# Sequence variants of a 65-residue minibinder against a DinB-like domain-containing protein

The target is a DinB-like domain-containing protein from Flavobacteriales bacterium.

Target sequence: MRAAIDQLRQTRENLIKCFEKHEKNRLIIPDGYKNNLLWNFAHCIVTQQILCYKMSNNKMVISDDFVELFKKGTSPSDSSLLPVKIEQIKDLALMTIDRLDRDYQEGIFRDYVPYKTSYGVELNNIDDAIIFNNIHEGLHLGYMMAMVKSL

Starting binder, the first reference: MTPEERDELRNNARRAAAIHLELVGGPDADRIMRLLDRVEASGDDVEAFERDYADLQRFLSRFIV

Here is the predicted structure of the unmutated complex.
């Protein structure tokens, strides 16, 4: 699991890099898209917290209000306050992975509610969740890299 | 499938539904509750249980990833 957490950390650093490089356009919804760079980045944070913490009966470090803004099925048009959250989102990006690393080493993930993803992948424990979350965040990073070509 | 395995999967169905009901409202929440009721009502009919459990899990798969 060391390699999976290290890869997730690097993916978060690449999400940050893309987000920072395109600072002037990160709230724009490109033609043919339903969301923006900010939403994809925050959505990765929300989804990781749900998969690793909520589904393992552990407390998330993000609020229910933050989840409601960025969970699957939401869009950037739902809140004008998103720009004021930018520094908070950047702080969460690496802190959530540092906490996952600590919590995994401390063995807090003793339970997991089985979940079958829309990808067809079954998650039965924290290891499955971390491995799948890497796939999911890689897809969103790739999606963001495509979006910037339309900006 | 043993009775013990079915009991564990029913418990998992209850827990999965409870978590998703914290994320989902409206008609989708109503459908989650109806799908869970079918899982609970299957009794000792293994084929019905397996079908109803799979139906619930398939619907829940829409809401997180």
């Amino acid at each position: 699991m060391r390699a999976a957490i290290d890869q997730l950390r690097q993916t978060r650093e690449n999400l940050i890099k893309c987000f920072e490089k395109h600072e002037k356009n990160r709230l724009i919804i490109p033609d043919g898209y339903k969301n923006n760079l900010l939403w994809n980045f925050a959505h990765c944070i929300v989804t990781q917290q749900i998969l690793c913490y909520k589904m393992s009966n552990n407390k998330m470090v993000i609020s229910d209000d933050f989840v409601e803004l960025f969970k699957k099925g939401t869009s950037p048009s739902d809140s004008s306050l998103l720009p004021v959250k930018i520094e908070q989102i950047k702080d969460l990006a690496l802190m959530t992975i540092d906490r996952l690393d600590r919590d995994y080493q401390e063995g807090i993930f003793r339970d997991y509610v089985p979940y079958k993803t829309s990808y067809g992948v079954e998650l039965n424990n924290i290891d499955d969740a971390i491995i799948f979350n890497n796939i999911h965040e890689g897809l969103h990073l790739g999606y963001m890299m495509a979006m910037v070509k339309s900006l | 499938m043993t009775p013990e395995e079915r009991d564990e999967l029913r418990n998992n169905a209850r827990r999965a539904a409870a978590i998703h009901l914290e994320l989902v409202g409206g008609p989708d929440a109503d459908r989650i509750m109806r799908l869970l009721d079918r899982v609970e009502a299957s009794g000792d009919d293994v084929e019905a249980f397996e079908r109803d459990y799979a139906d619930l899990q398939r619907f829940l798969s829409r809401f997180i990833v």

All structures and all changes in binding described here are predictions, not measurements.

## 1. L23->W with F63->D

L23, in binder helix 1, packs against target K54, and its backbone hydrogen-bonds to target K71. F63, in helix 3, makes only slight contact with target K72 and Y115. The double mutation is predicted to destabilize the complex strongly, so the reference is unchanged. Neither new residue is placed with confidence. A larger ring at 23 and a charge in place of the aromatic at 63 may both fit poorly, but the pair cannot be separated.

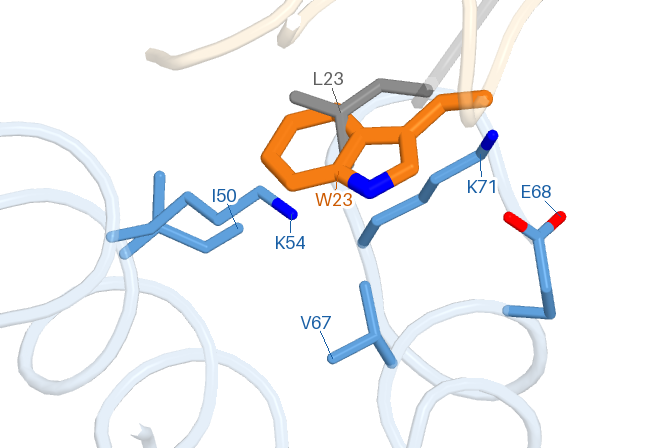
Close-up of L23->W, with the old side chain in gray, the new one in orange and target residues I50, K54, V67, E68 and K71 in blue. Throughout, dashed lines are the polar contacts of just the one model drawn; the text counts only contacts that most of the models share.

## 2. R15->K with A16->M

Binder R15 forms a salt bridge with target D111 and packs on target V113. Its helix 1 neighbor A16 lightly touches target V113 and P114. Together the mutations are computed to be neutral, or nearly so, and are not carried forward. K15 keeps both contacts of R15, while M16 packs more fully on V113 and P114; V65 also gains packing on target Y115. Lysine likely substitutes well because it preserves the positive charge facing D111.

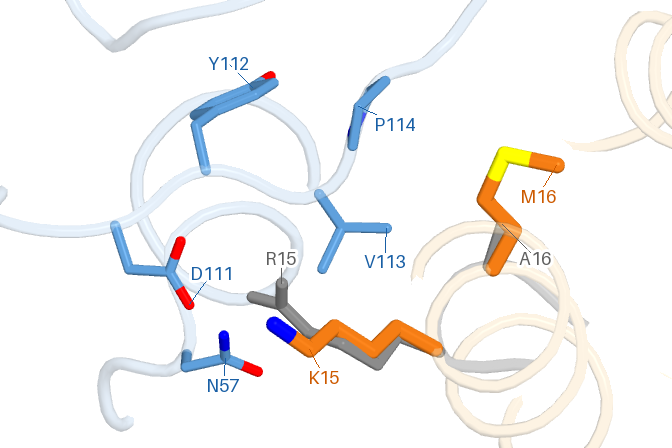
Close-up of R15->K and A16->M, with target residues N57, D111, Y112, V113 and P114.

## 3. R15->T with I64->T

R15 again starts from its salt bridge with target D111 and its packing on V113. I64, in the loop at the binder's C-terminal end, packs on target I50, L51, M55 and Y115, with a backbone hydrogen bond to Y115. This variant is computed to be strongly unfavorable, and the reference stands. Neither threonine has a reliable predicted position. The likely cost is a lost charge at 15, a more polar side chain among hydrophobic target residues at 64, or both.

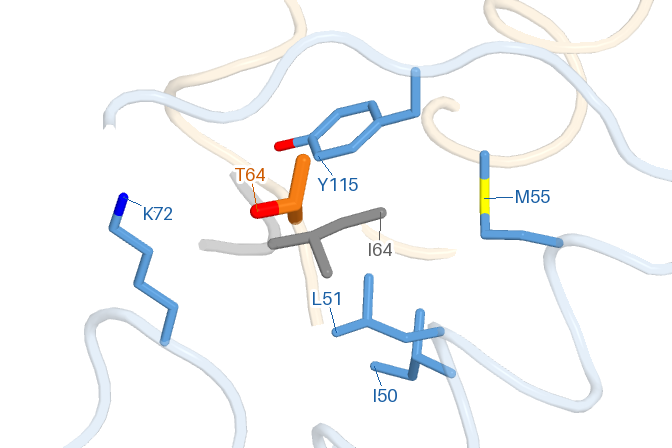
Close-up of I64->T, laid onto the earlier design's pose, with target residues I50, L51, M55, K72 and Y115.

## 4. E22->K with L23->Y

Binder E22 packs on target K54 and forms a salt bridge with it. L23 packs on the same lysine and hydrogen-bonds to target K71 through its backbone. Replacing both is predicted to destabilize the complex by a large margin; neither mutation is kept. The model gives no dependable placement for K22 or Y23. Reversing the charge at 22 would set lysine near lysine, a plausible source of repulsion, though the tyrosine may contribute too.

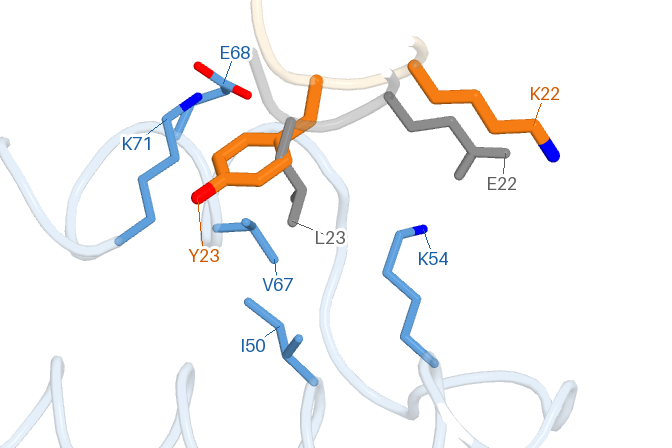
Close-up of L23->Y and E22->K, laid onto the earlier design's pose, with target residues I50, K54, V67, E68 and K71.

## 5. E22->P with V65->I

E22 holds the salt bridge to target K54. V65, in the C-terminal loop, packs on target L51, T117, F132 and H136, and its backbone hydrogen-bonds to Y115 and S118. The variant is computed to be strongly unfavorable, leaving the reference in place. I65 retains all the contacts of V65, whereas P22 only grazes target E68 and L23 no longer packs on K54. Proline, which disrupts helices, is the more likely culprit, but the pairing leaves this unproven.

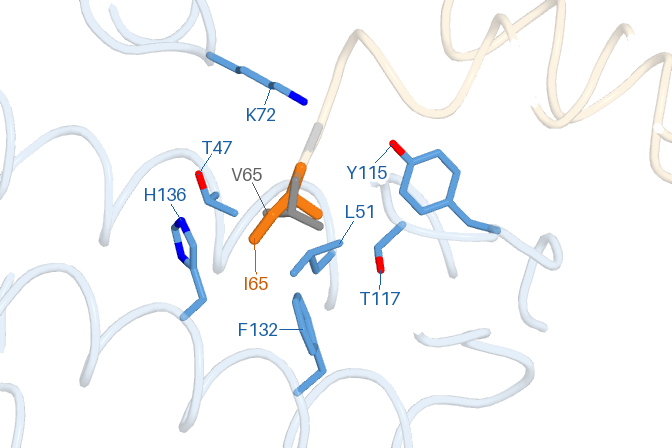
Close-up of V65->I, with target residues T47, L51, K72, Y115, T117, F132 and H136.

## 6. R15->K with V65->Y

R15 pairs with target D111 and packs on V113; V65 occupies the same hydrophobic site as before, with its backbone bonded to target Y115 and S118. A large destabilization of the complex is predicted, and both mutations are dropped. K15 keeps V113 but not the salt bridge. Y65 packs on target Y119, F132 and H136, losing L51, T117 and a hydrogen bond to S118. Elsewhere, S61 gains a backbone hydrogen bond to K72 while I64 loses its own to Y115. Tyrosine's bulk probably suits this site poorly.

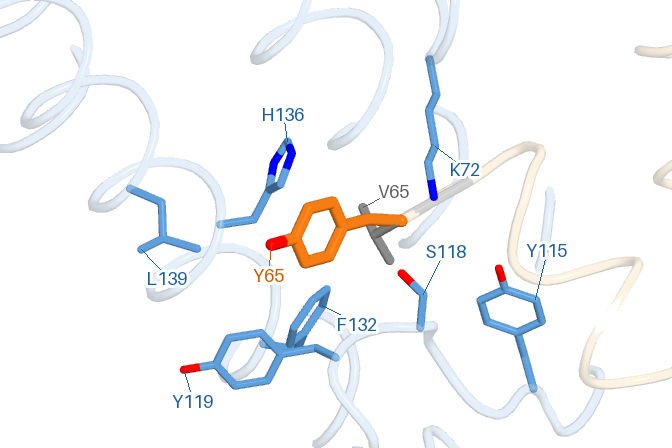
Close-up of V65->Y, with target residues K72, Y115, S118, Y119, F132, H136 and L139.

## 7. I19->R with E22->L

I19, in binder helix 1, packs on target K54, M55 and V113, close to the E22 salt bridge with K54. Exchanging the two is computed to be strongly unfavorable, so the reference does not move. Neither R19 nor L22 is confidently positioned. The variant puts a positive charge near K54 and removes the negative one that balanced it, which may explain the loss.

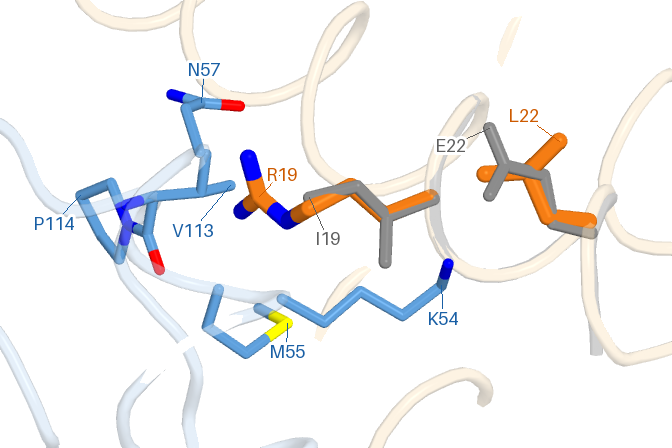
Close-up of I19->R and E22->L, laid onto the earlier design's pose, with target residues K54, M55, N57, V113 and P114.

## 8. N12->Y with L60->N

N12, near the start of binder helix 1, packs on target P114. L60, in helix 3, offers a backbone hydrogen bond to target Y115. The double mutation is computed to be favorable, and both changes enter the reference. Y12 packs on V113 as well as P114 and hydrogen-bonds to D111. N60 only brushes Y115, without the former hydrogen bond; V65 gains packing on Y115, and L23 loses its packing on K54. Tyrosine's larger aromatic surface plausibly helps, although L60->N is not tested apart from it.

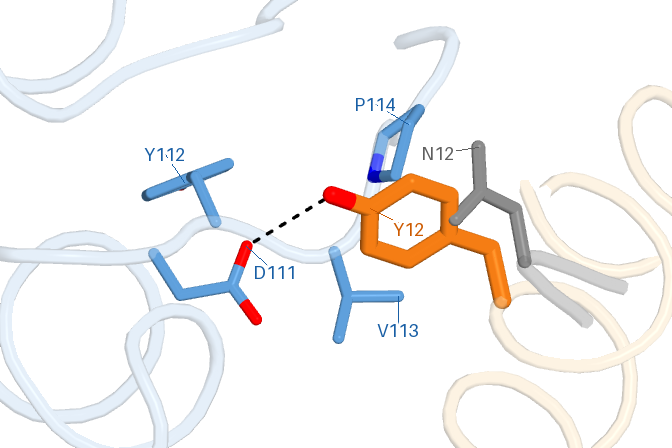
Close-up of N12->Y, with target residues D111, Y112, V113 and P114.

## 9. R15->K with G25->S

In the updated reference, R15 still bridges to target D111 and packs on V113. G25, in a binder loop, has no lasting target contact. The variant is predicted to leave the stability of the complex about the same, and the reference is retained. K15 reproduces both contacts of R15, S25 remains clear of the target, and Y12 adds packing on D111. Conserved charge at 15 again offers a simple explanation.

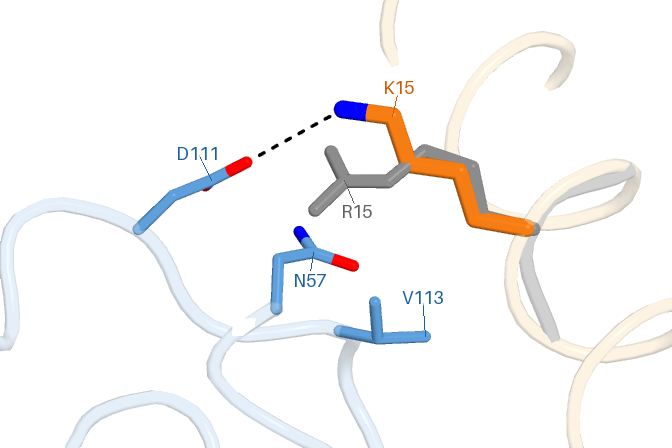
Close-up of R15->K, with target residues N57, D111 and V113.

## 10. I64->V with V65->S

I64 packs on target I50, L51, M55 and Y115; V65 packs on L51, Y115, T117, F132 and H136. Both also hydrogen-bond through their backbones, I64 to Y115 and V65 to Y115 and S118. Shortening the two side chains is predicted to destabilize the complex strongly, and neither is adopted. Their new positions are not resolved with confidence. Less hydrophobic surface, especially with polar serine at 65, is a reasonable explanation.

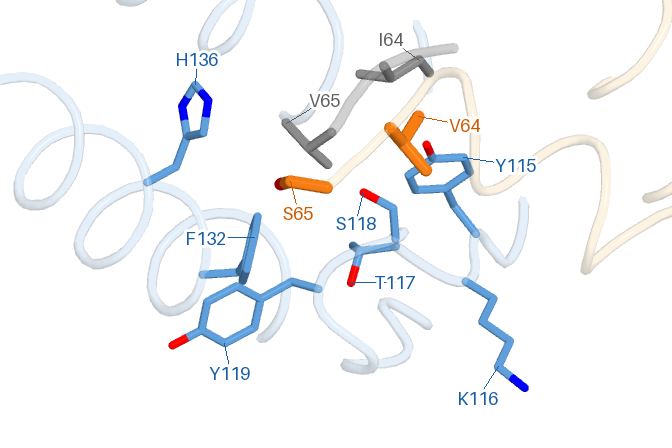
Close-up of V65->S and I64->V, laid onto the earlier design's pose, with target residues Y115, K116, T117, S118, Y119, F132 and H136.

## 11. A16->G with R58->E

A16 makes slight contact with target V113, and R58, in binder helix 3, has no stable target contact. This variant is computed to be favorable and becomes the reference, carrying both mutations. G16 still touches V113 lightly, while E58 forms a salt bridge with target K116. Q57 gains a hydrogen bond to the backbone of P114, S61 a backbone-to-backbone one with S118, and V65 packing on T47; I19 loses V113. The new charge pairing at 58 is the likeliest benefit, though the glycine's share is unknown.

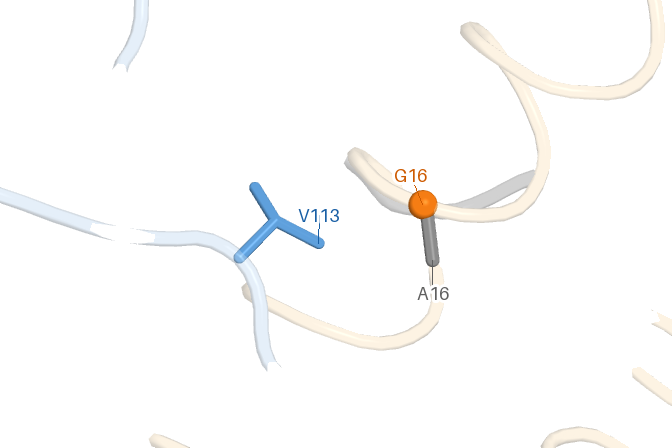
Close-up of A16->G, with target residue V113.

## 12. L56->Q with N60->L

L56, in helix 3, does not contact the target, and N60 only brushes target Y115. Changing both is computed to be strongly unfavorable; the reference keeps L56 and N60. Q56 also makes no contact, and L60 regains a backbone hydrogen bond to Y115. The interface therefore does not explain the result. Polar glutamine might disturb the binder's own packing, but no contact listed here tests that.

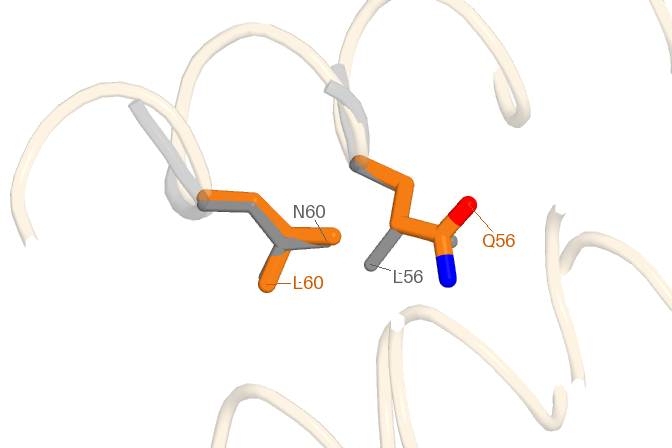
Close-up of N60->L and L56->Q, with no target residue close enough to be drawn.

## 13. L23->I with F63->L

L23 now contacts the target through its backbone hydrogen bond to K71, and F63 lightly touches K72 and Y115. The paired mutations are predicted to destabilize the complex strongly and are rejected. Yet I23 keeps the hydrogen bond and adds packing on target I50 and K54, and L63 touches what F63 did. I19 also gains V113, and N60 a backbone hydrogen bond to Y115. These contacts offer no explanation for the loss.

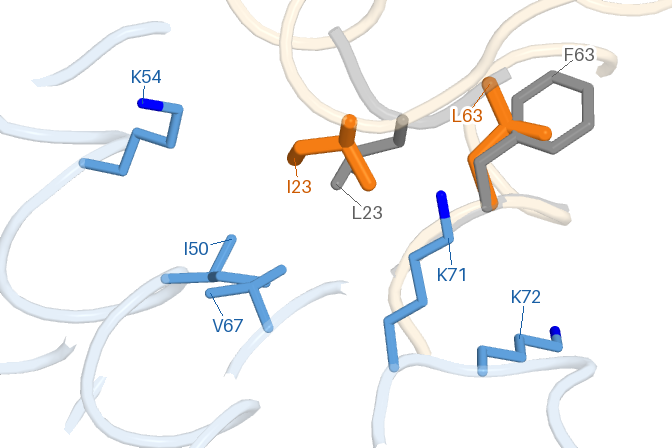
Close-up of L23->I and F63->L, with target residues I50, K54, V67, K71 and K72.

## 14. I64->F with V65->I

I64 and V65 fill neighboring hydrophobic sites, with V65 now reaching target T47 as well. Enlarging both is computed to be strongly unfavorable, and the reference persists. F64 loses packing on L51; I65 loses packing on Y115 and T117 and one hydrogen bond to S118. L23 gains V67 and N60 a backbone hydrogen bond to Y115, without rescuing the variant. The added size probably fits less well, but the two positions cannot be judged separately.

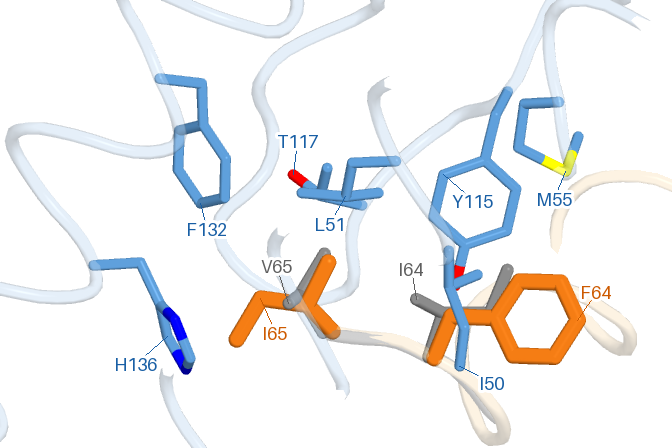
Close-up of V65->I and I64->F, with target residues I50, L51, M55, Y115, T117, F132 and H136.

## 15. S61->Y with V65->T

S61, in helix 3, packs on target T117 and hydrogen-bonds through its backbone to Y115 and S118. V65 retains its broad hydrophobic contact. The variant is predicted to destabilize the complex strongly, and neither mutation is taken up. Y61 packs on T117 and S118 but loses the backbone pairing with S118. T65 drops T47, Y115 and T117 from its packing, despite a new backbone hydrogen bond to K72, and E58 adds packing on K116. Threonine's polarity may weaken the hydrophobic contact at 65.

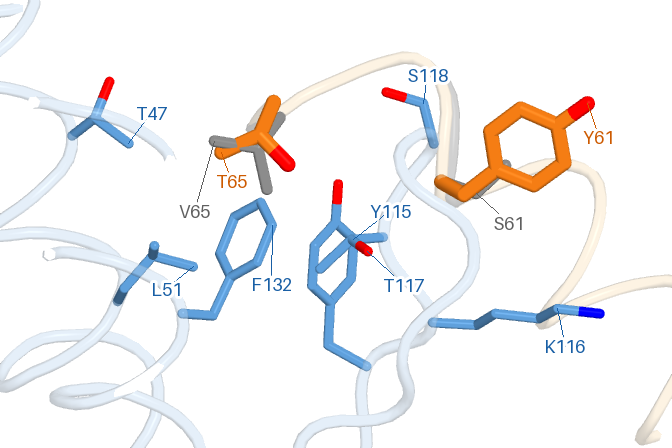
Close-up of V65->T and S61->Y, with target residues T47, L51, Y115, K116, T117, S118 and F132.

## 16. H20->K with R62->N

H20, in helix 1, packs on target Y115; R62, in helix 3, hydrogen-bonds to K72 through its backbone. Together the mutations are computed to be strongly unfavorable, so the reference remains. K20 has no stable target contact. N62 keeps K72 and adds hydrogen bonds to Y115 and K116 and packing on S118. L23 gains I50 and F63 a backbone hydrogen bond to Y115, but S61 trades its contacts with Y115, T117 and S118 for packing on K116. Losing the aromatic ring at 20 may matter, as may the rearrangement around 61.

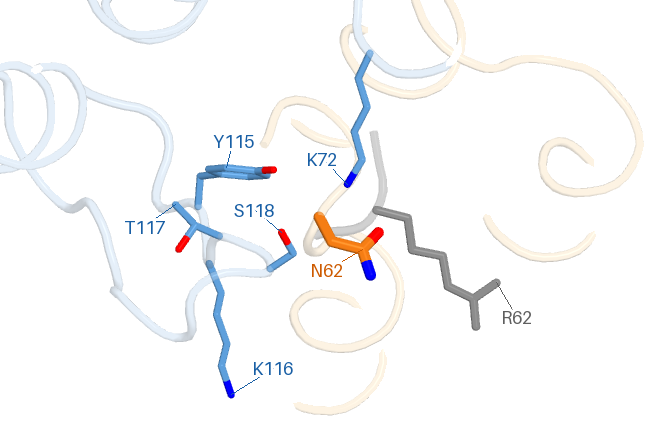
Close-up of R62->N, with target residues K72, Y115, K116, T117 and S118.

## Final design

The best design is the reference set by variant 11, carrying N12->Y, A16->G, R58->E and L60->N. Relative to the start, it is predicted to stabilize the complex by a large margin.

Final binder: MTPEERDELRNYARRGAAIHLELVGGPDADRIMRLLDRVEASGDDVEAFERDYADLQEFNSRFIV

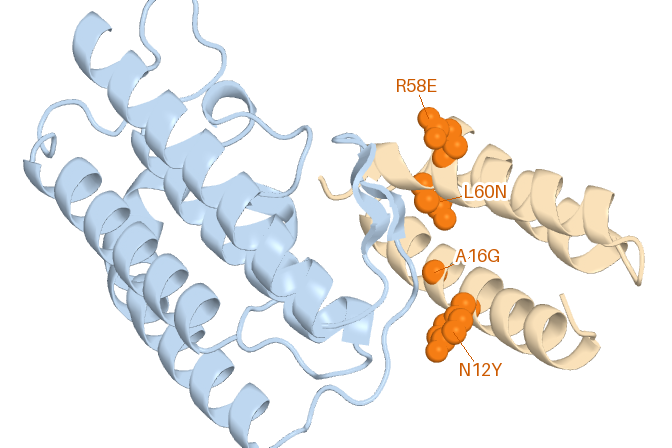
The whole final complex, with the target in pale blue, the binder in pale orange and the side chains that differ from the start as orange spheres.

## What this target wants from a binder

The predictions favor compact hydrophobic side chains at binder positions 64 and 65, against target I50, L51, M55, F132 and H136. Every variant altering either position is strongly unfavorable, whether the change is larger, smaller or more polar, although each also carries a second mutation.

Charge matters around this site. An acid at 22 suits target K54, and one at 58 suits K116. A base at 15 suits D111: lysine is neutral there in two variants, while threonine appears only in a strongly unfavorable pair. Tyrosine at 12 is favored beside V113 and P114, and isoleucine at 19 beside K54 and M55.

The predictions also favor keeping L23, H20, S61 and R62, with less certainty about why. Leucine at 56 merits caution despite having no target contact. What to avoid is a positive charge near K54, proline at 22, and polar or bulky replacements at 65. Because every variant pairs two mutations, these remain leanings rather than isolated effects.